# Mutating a nanobody against a Nitrosopumilales histidine kinase domain-containing protein

Target, possibly one domain of the protein: MPTADVKISCDPIRMTLVFTNLLTNAIDAINGSGAISVKVKQTKNKIIIDFENSGPTIPQDIMEKIFDPLFTTKSNGTGLGLPTCKKIVRQHNGDISVKNNPTTFTIELPQ

Starting nanobody (both chains are numbered sequentially, without an antibody scheme): DVQLQASGGGSVQAGGSLRLSCVASQNNIKFSFMGWYRQVPGSQRERVALIYQGNINYAGSVEGRFTISRDNAKNSIYLQMNNLKPEDSAVYYCRAHNSYDYWGQGTQVTVSS

Here is the predicted structure of the unmutated complex.
């Protein structure tokens, strides 16, 4: 993983909340047993950050809906809901997505 | 190998309340998702309330009246149903997911006008 400085034009408080939420989701998913990996890649125009975990998959019919604004958060200790994370990422001209095998949340941000 | 046991259904008058429970047979199995669905004969199962890691979704028809909750220690979910209406009458099924979908056998809710 490169350790060189990666500079992103963003509101650092809001973006930190997004990253923290995705890490907390990954930790909760493995529930004390498994692996978490955070990978950062740079392309010419984008920074791509993958939050992988070895925990359970997400049902396919739910995957697109977990970011929809109609998903309200009743937090038991989490700071943000996933729709709010998507809103913040989109406000930074980025995108957030999810896939299985392994369960991975991906943030794309412009450089 | 995982069994979901749903319970708490019954008959109530309109305006009444019921609390549904769904417990997984093994409390050491981790689920990414749990939720409640319902089905009226001749229709597809419809979403009622879902939980994914603190993210909760309600069908519009039940929002404000139903509350879903989850107890990870007991590997269970609950559905508190208040202000019940005749259109809430259905068989209620719980669902849990890890790499496979698991469904409970269902519990009947009947609401009289």
């Amino acid at each position: 993983m490169p350790t060189a400085d990666v500079k992103i034009s963003c509101d650092p408080i809001r973006m930190t909340l997004v990253f923290t939420n995705l890490l907390t989701n990954a930790i909760d998913a493995i529930n004390g047993s498994g692996a978490i990996s955070v990978k950062v890649k740079q392309t010419k125009n984008k920074i791509i950050i993958d939050f992988e975990n070895s925990g359970p998959t997400i049902p396919q019919d739910i995957m697109e809906k977990i970011f929809d604004p109609l998903f309200t958060t009743k937090s038991n200790g989490t700071g943000l809901g996933l729709p709010t994370c998507k809103k913040i990422v989109r406000q930074h001209n980025g995108d957030i997505s999810v896939k299985n095998n392994p369960t991975t949340f991906t943030i794309e941000l412009p450089q | 190998d995982v069994q979901l046991q749903a319970s708490g259904g019954g008959s109530v008058q309109a305006g009444g309340s019921l609390r549904l429970s769904c417990v997984a047979s093994q409390n050491n199995i981790k689920f990414s998702f749990m939720g409640w669905y319902r089905q009226v004969p001749g229709s597809q199962r419809e979403r009622v309330a879902l939980i994914y890691q603190g993210n909760i979704n309600y069908a519009g028809s039940v929002e404000g009246r139903f509350t879903i909750s989850r107890d990870n220690a007991k590997n269970s979910i609950y559905l508190q149903m208040n202000n019940l209406k005749p259109e809430d009458s259905a068989v209620y099924y719980c669902r849990a997911h890890n790499s496979y979908d698991y469904w409970g056998q269902g519990t009947q809710v009947t609401v009289s006008s």

All structures and binding outcomes here are computed predictions, not measurements.

## Step 1: K30->R/Y52->F

The binder's K30, in CDR1, rests against target N31, and Y52, in CDR2, against target I58, I66, L82 and F105. The pair of mutations has no net effect on predicted binding, so the starting design remains the incumbent, the best so far.

R30 still meets target N31, while F52 trades target F105 for I62. In this hydrophobic patch, the hydroxyl appears dispensable.

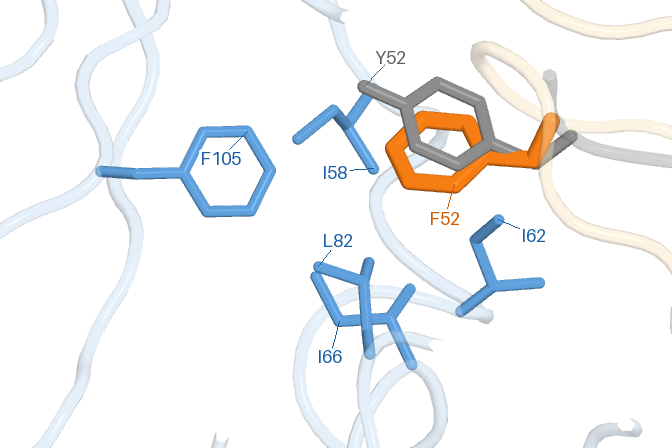
Y52->F beside target I58, I62, I66, L82 and F105, with the old side chain gray, the new one orange and target residues blue. Dashes in these pictures mark polar contacts in a single prediction; the text follows the consensus of the predictions, so the two can differ.

## Step 2: F33->S/R95->Q/N98->D

F33 covers target P59 and I62. In CDR3, R95 forms a salt bridge with target D61, and N98 touches target P56 and hydrogen-bonds to T57 through its backbone. Where these mutations are made, predicted affinity falls sharply, and the incumbent stays.

No reliable pose emerges. Removing a positive charge and adding a negative one may suit target D61 poorly, though the three effects cannot be separated.

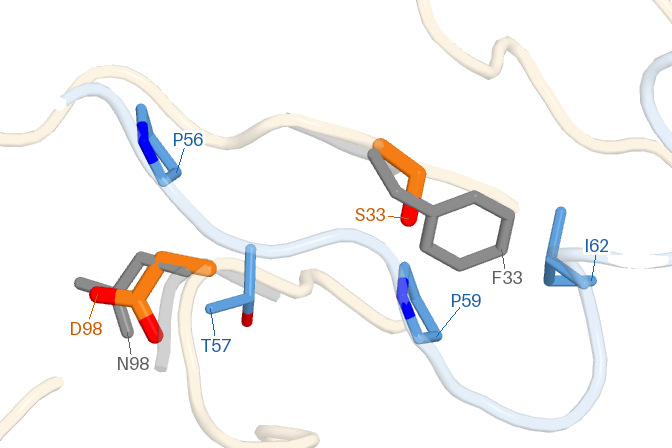
N98->D and F33->S, overlaid on the earlier pose, with target P56, T57, P59 and I62.

## Step 3: N55->L/N57->R

Both CDR2 asparagines touch target F71, and N55 also packs and hydrogen-bonds against target L82. This pair tends to leave modelled binding alone and is not kept.

L55 retains the packing without the hydrogen bond, and R57 adds a salt bridge to target D68. Lost contacts with target N25 and P56 may help offset that gain.

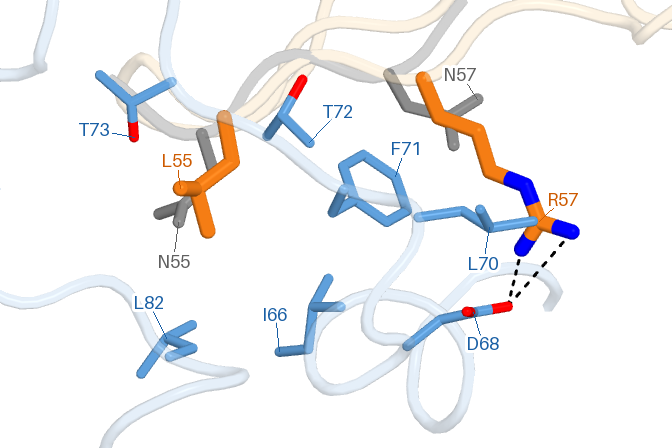
N55->L and N57->R near target D68, F71 and L82.

## Step 4: F33->S/Q53->I/Y58->A

F33 lies on target P59 and I62, Q53 meets target N25, and Y58 grazes target K74. The predicted consequence is preserved binding, and the incumbent stands.

S33 keeps only target P59, I53 still meets target N25, and CDR2 rearranges its backbone hydrogen bonds. Y52 picks up target I62, perhaps compensating. Serine is tolerable here, which shifts suspicion for step 2 toward positions 95 and 98.

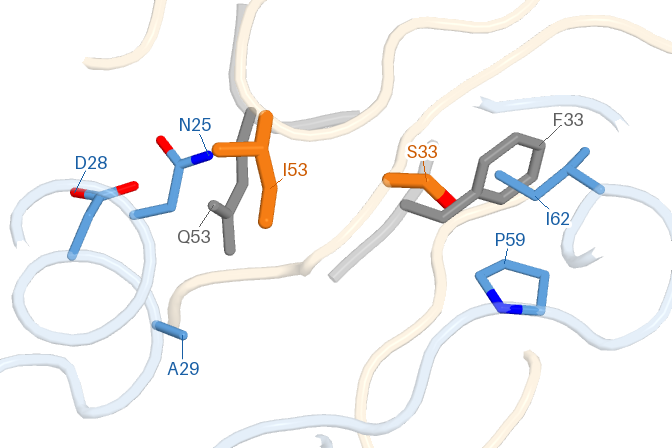
Q53->I and F33->S with target N25, P59 and I62.

## Step 5: S32->E/Y52->T/Y58->S

S32 touches target P56 and hydrogen-bonds to the T57 backbone, Y52 sits in the hydrophobic patch, and Y58 brushes target K74. The variant is predicted to bind far worse and is discarded.

Its placement is uncertain. Threonine may underfill the patch, and glutamate may crowd the space that serine occupies.

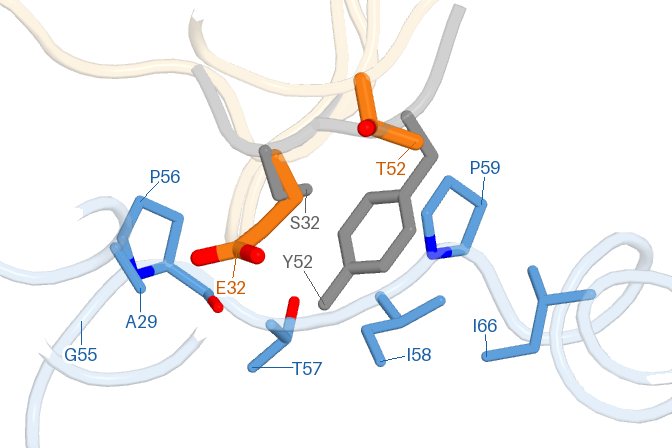
Y52->T and S32->E, overlaid on the earlier pose, near target P56, T57, I58 and I66.

## Step 6: I56->R/R95->K

I56 pairs its backbone with target T72 and leans on K74, while R95 bridges to target D61. What follows for predicted binding is impairment, so the incumbent stays.

There is no dependable pose. R56 might repel target K74, or lysine might lack the reach and hydrogen-bond geometry of arginine at 95.

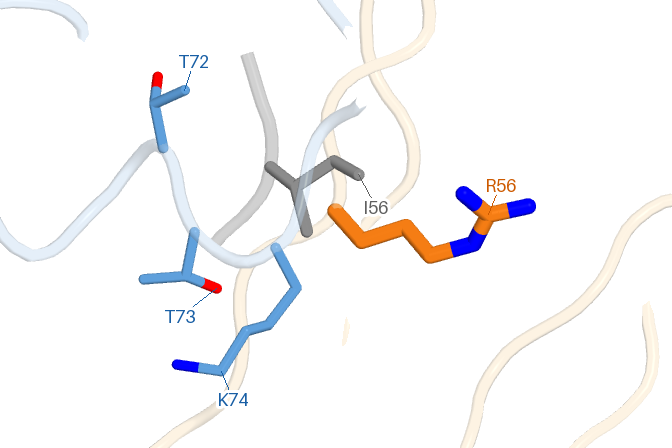
I56->R beside target T72, T73 and K74.

## Step 7: L50->I/Y58->F/N98->G

L50 and Y58 only skim target I62 and K74, respectively, while N98 contacts target P56 and T57. With these mutations, computed affinity is preserved, and none is carried forward.

I50 reaches target I62 and F71, and F58 makes no lasting contact. G98 keeps the bonds to target T57, as backbone bonds need no side chain.

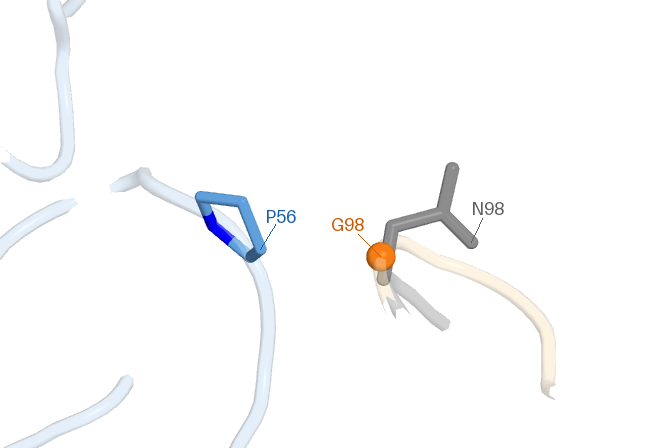
N98->G beside target P56.

## Step 8: K30->Y/G54->A

K30 touches target N31, and G54 lies at the fringe of target T73 and K74. This pair tends to improve predicted binding and becomes the incumbent.

Y30 spreads across target A29, N31 and P56, and A54 pairs its backbone with target K74, although S32 loses its hydrogen bond. The ring may bury more surface, and alanine may steady the loop; either could be responsible.

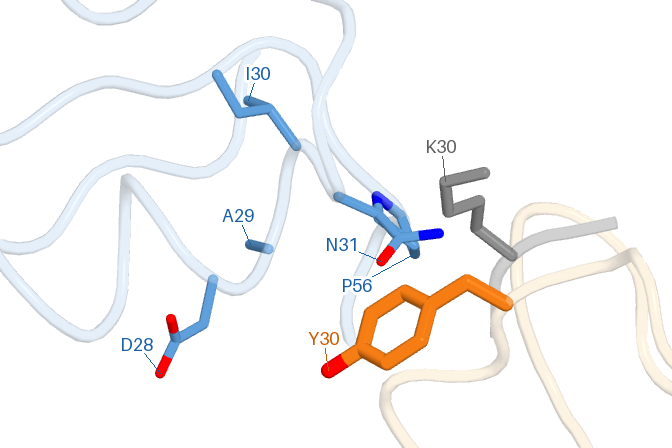
K30->Y near target A29, N31 and P56.

## Step 9: F33->L/Q53->M/S99->N

F33 covers target P59 and I62, Q53 now hydrogen-bonds to the target N25 backbone, and S99 grazes target T57. The expected consequence is strengthened binding, and all three join the incumbent.

L33 keeps both contacts, M53 reaches target F105, and N99 hydrogen-bonds to target T57. The pose shifts, moving Y52 from target I58, L82 and F105 toward I62. Methionine's flexible, nonpolar chain and asparagine's amide both plausibly help.

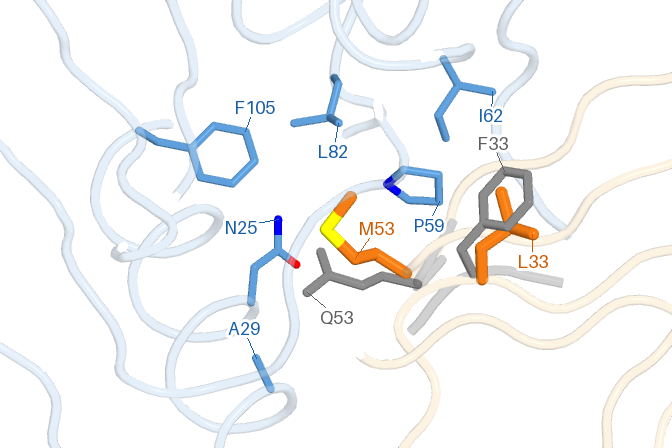
Q53->M and F33->L with target N25, P59, I62 and F105.

## Step 10: Y52->W/N57->Q/N98->Q

Y52 now contacts target I62, I66, F71 and T72, hydrogen-bonding to the last. N57 bonds to the target F71 backbone, and N98 brushes target P56. The variant is predicted to bind worse and is dropped.

Q98 gains backbone bonds to target T57, but W52 loses target T72, and Q57 loses its hydrogen bond. The larger side chains may fit poorly.

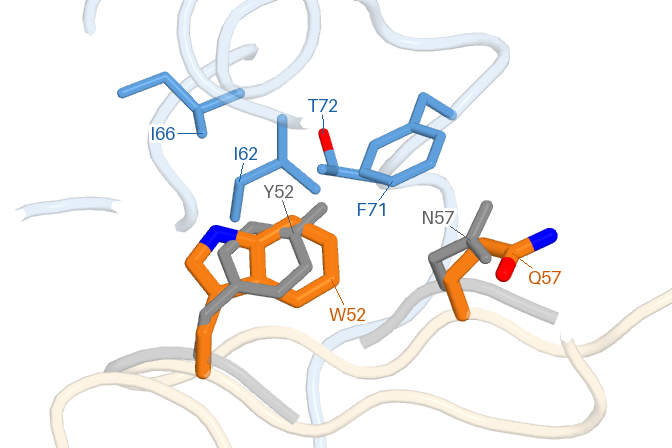
Y52->W and N57->Q with target I62, I66, F71 and T72.

## Step 11: Y30->W/L33->I/R95->L

Y30 lies across target A29, N31 and P56, L33 covers target P59 and I62, and R95 pairs with target D61. Severe impairment of predicted binding follows, and the incumbent holds.

The model finds no convincing pose. Leucine cannot form the salt bridge, though the CDR1 mutations may also contribute.

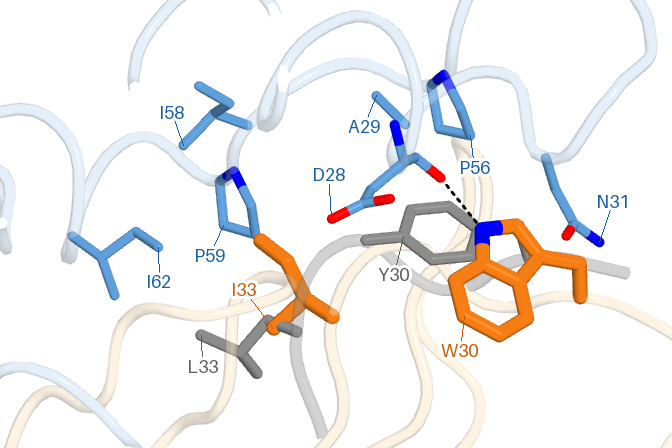
Y30->W and L33->I near target A29, N31, P56, P59 and I62.

## Step 12: Y30->R/L33->F/Y52->L

Y30 and L33 hold the same CDR1 contacts, and Y52 spans target I62, I66, F71 and T72. Where all three change, modelled affinity slips, so the incumbent stays.

F33 matches leucine's contacts. R30 gains a salt bridge to target D28 but leaves A29 and P56, and L52 touches only target I58 and I66. The new charge pair apparently cannot repay the lost ring packing.

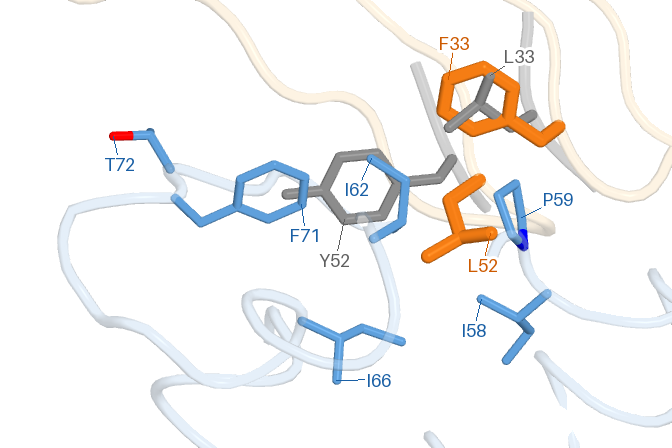
Y52->L and L33->F with target I58, P59, I62, I66, F71 and T72.

## Step 13: A54->P/R95->L

The A54 backbone now hydrogen-bonds to target S75, and R95 bridges to target D61. This pair tends to worsen predicted binding greatly and is set aside.

No trustworthy pose results. Proline lacks a backbone NH and may distort the loop, while leucine again removes the salt bridge.

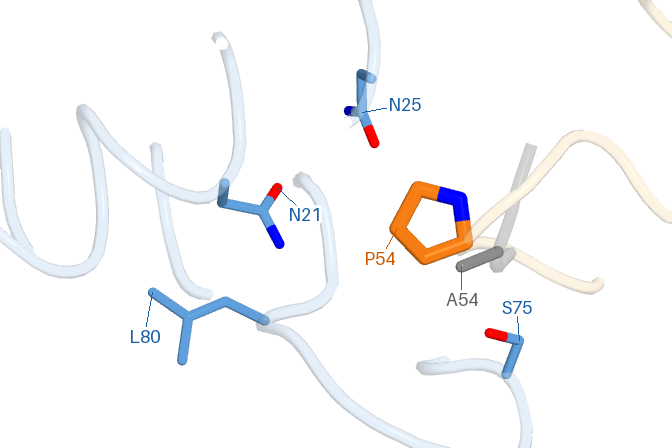
A54->P near target N21, N25, S75 and L80.

## Step 14: Y52->R/I56->D

Y52 sits against target I62, I66, F71 and T72, while I56 pairs its backbone with target T73 and touches S75. The computed consequence is greatly weakened binding, leaving the incumbent in place.

The pose is unresolved. Burying arginine among hydrophobic residues is probably costly, and aspartate may add to the penalty.

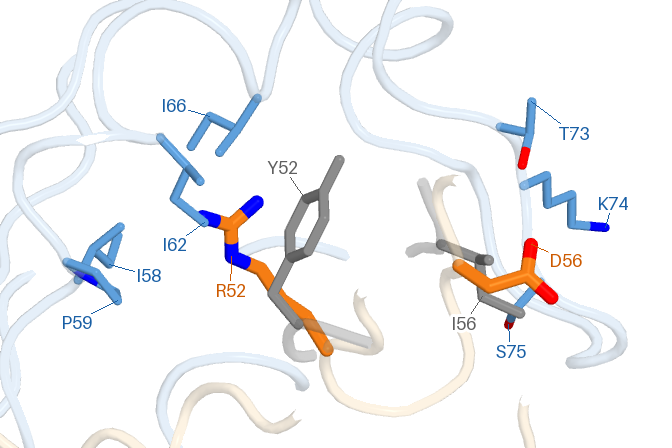
Y52->R and I56->D, overlaid on the earlier pose, near target I62, I66, T73 and S75.

## Step 15: Y52->F/Y58->R/Y100->N

Y52 packs in its patch and hydrogen-bonds to target T72, whereas Y58 and Y100 have no persistent target contact. The variant is predicted to bind better and becomes the incumbent.

F52 keeps the packing without the hydrogen bond, and R58 and N100 make no stable contact either. The contacts do not explain the gain.

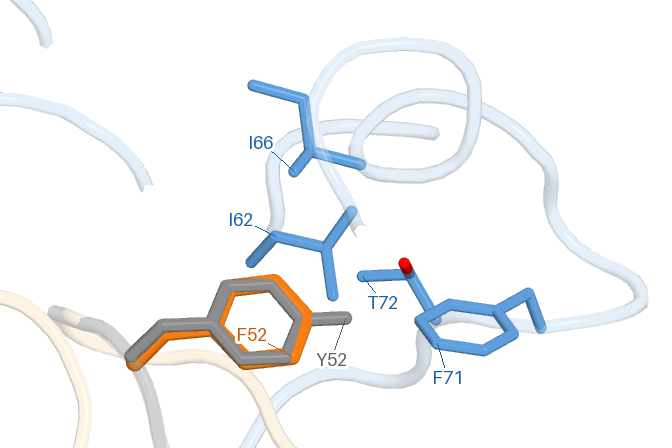
Y52->F with target I62, I66, F71 and T72.

## Step 16: L33->V/F52->L

L33 covers target P59 and I62, and F52 meets target I62, I66, F71 and T72. What follows for predicted binding is heavy impairment, so neither mutation is kept.

V33 retains its partners, but L52 again touches only target I58 and I66, and neighboring CDR2 residues lose contacts with target T72 and S75. The ring may help position the whole loop.

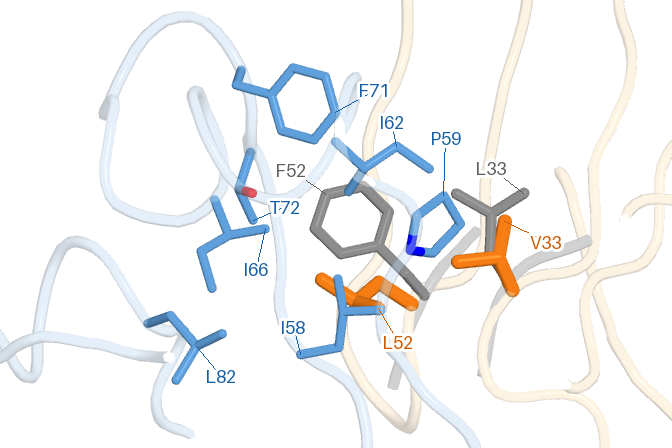
F52->L and L33->V with target I58, P59, I62, I66, F71 and T72.

## The final design

The best design, from step 15, combines K30->Y/F33->L/Y52->F/Q53->M/G54->A/Y58->R/S99->N/Y100->N. It is predicted to bind far better than the start, with a confidently modelled interface.

Final sequence: DVQLQASGGGSVQAGGSLRLSCVASQNNIYFSLMGWYRQVPGSQRERVALIFMANINRAGSVEGRFTISRDNAKNSIYLQMNNLKPEDSAVYYCRAHNNNDYWGQGTQVTVSS

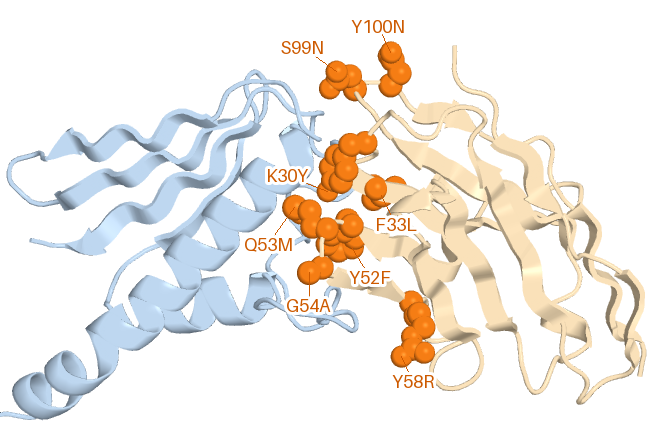
The final complex, with the target pale blue, the binder pale orange and side chains that differ from the start as orange spheres.

## What this target wants from a binder

The predictions favor phenylalanine or tyrosine at binder position 52, against target I62, I66, F71 and T72, and arginine at 95, facing target D61. Every variant with another residue at either position fares worse, although always with other mutations alongside.

Around these anchors, they favor tyrosine at 30 over target A29, N31 and P56, leucine at 33 on target P59 and I62, and methionine at 53 near target N25 and F105. Binder S32, H97 and N99 supply polar side chains that hydrogen-bond to target T57. A54, N55, I56 and N57 hydrogen-bond to the backbone of target S75, L82, T73 and F71, respectively. Positions 58 and 100 make no lasting contact.

The modelled losses also argue, more tentatively, against proline at 54 and charges at 32 or 56. An extra salt bridge, to target D28 or D68, brings no predicted gain in variants that give up other contacts.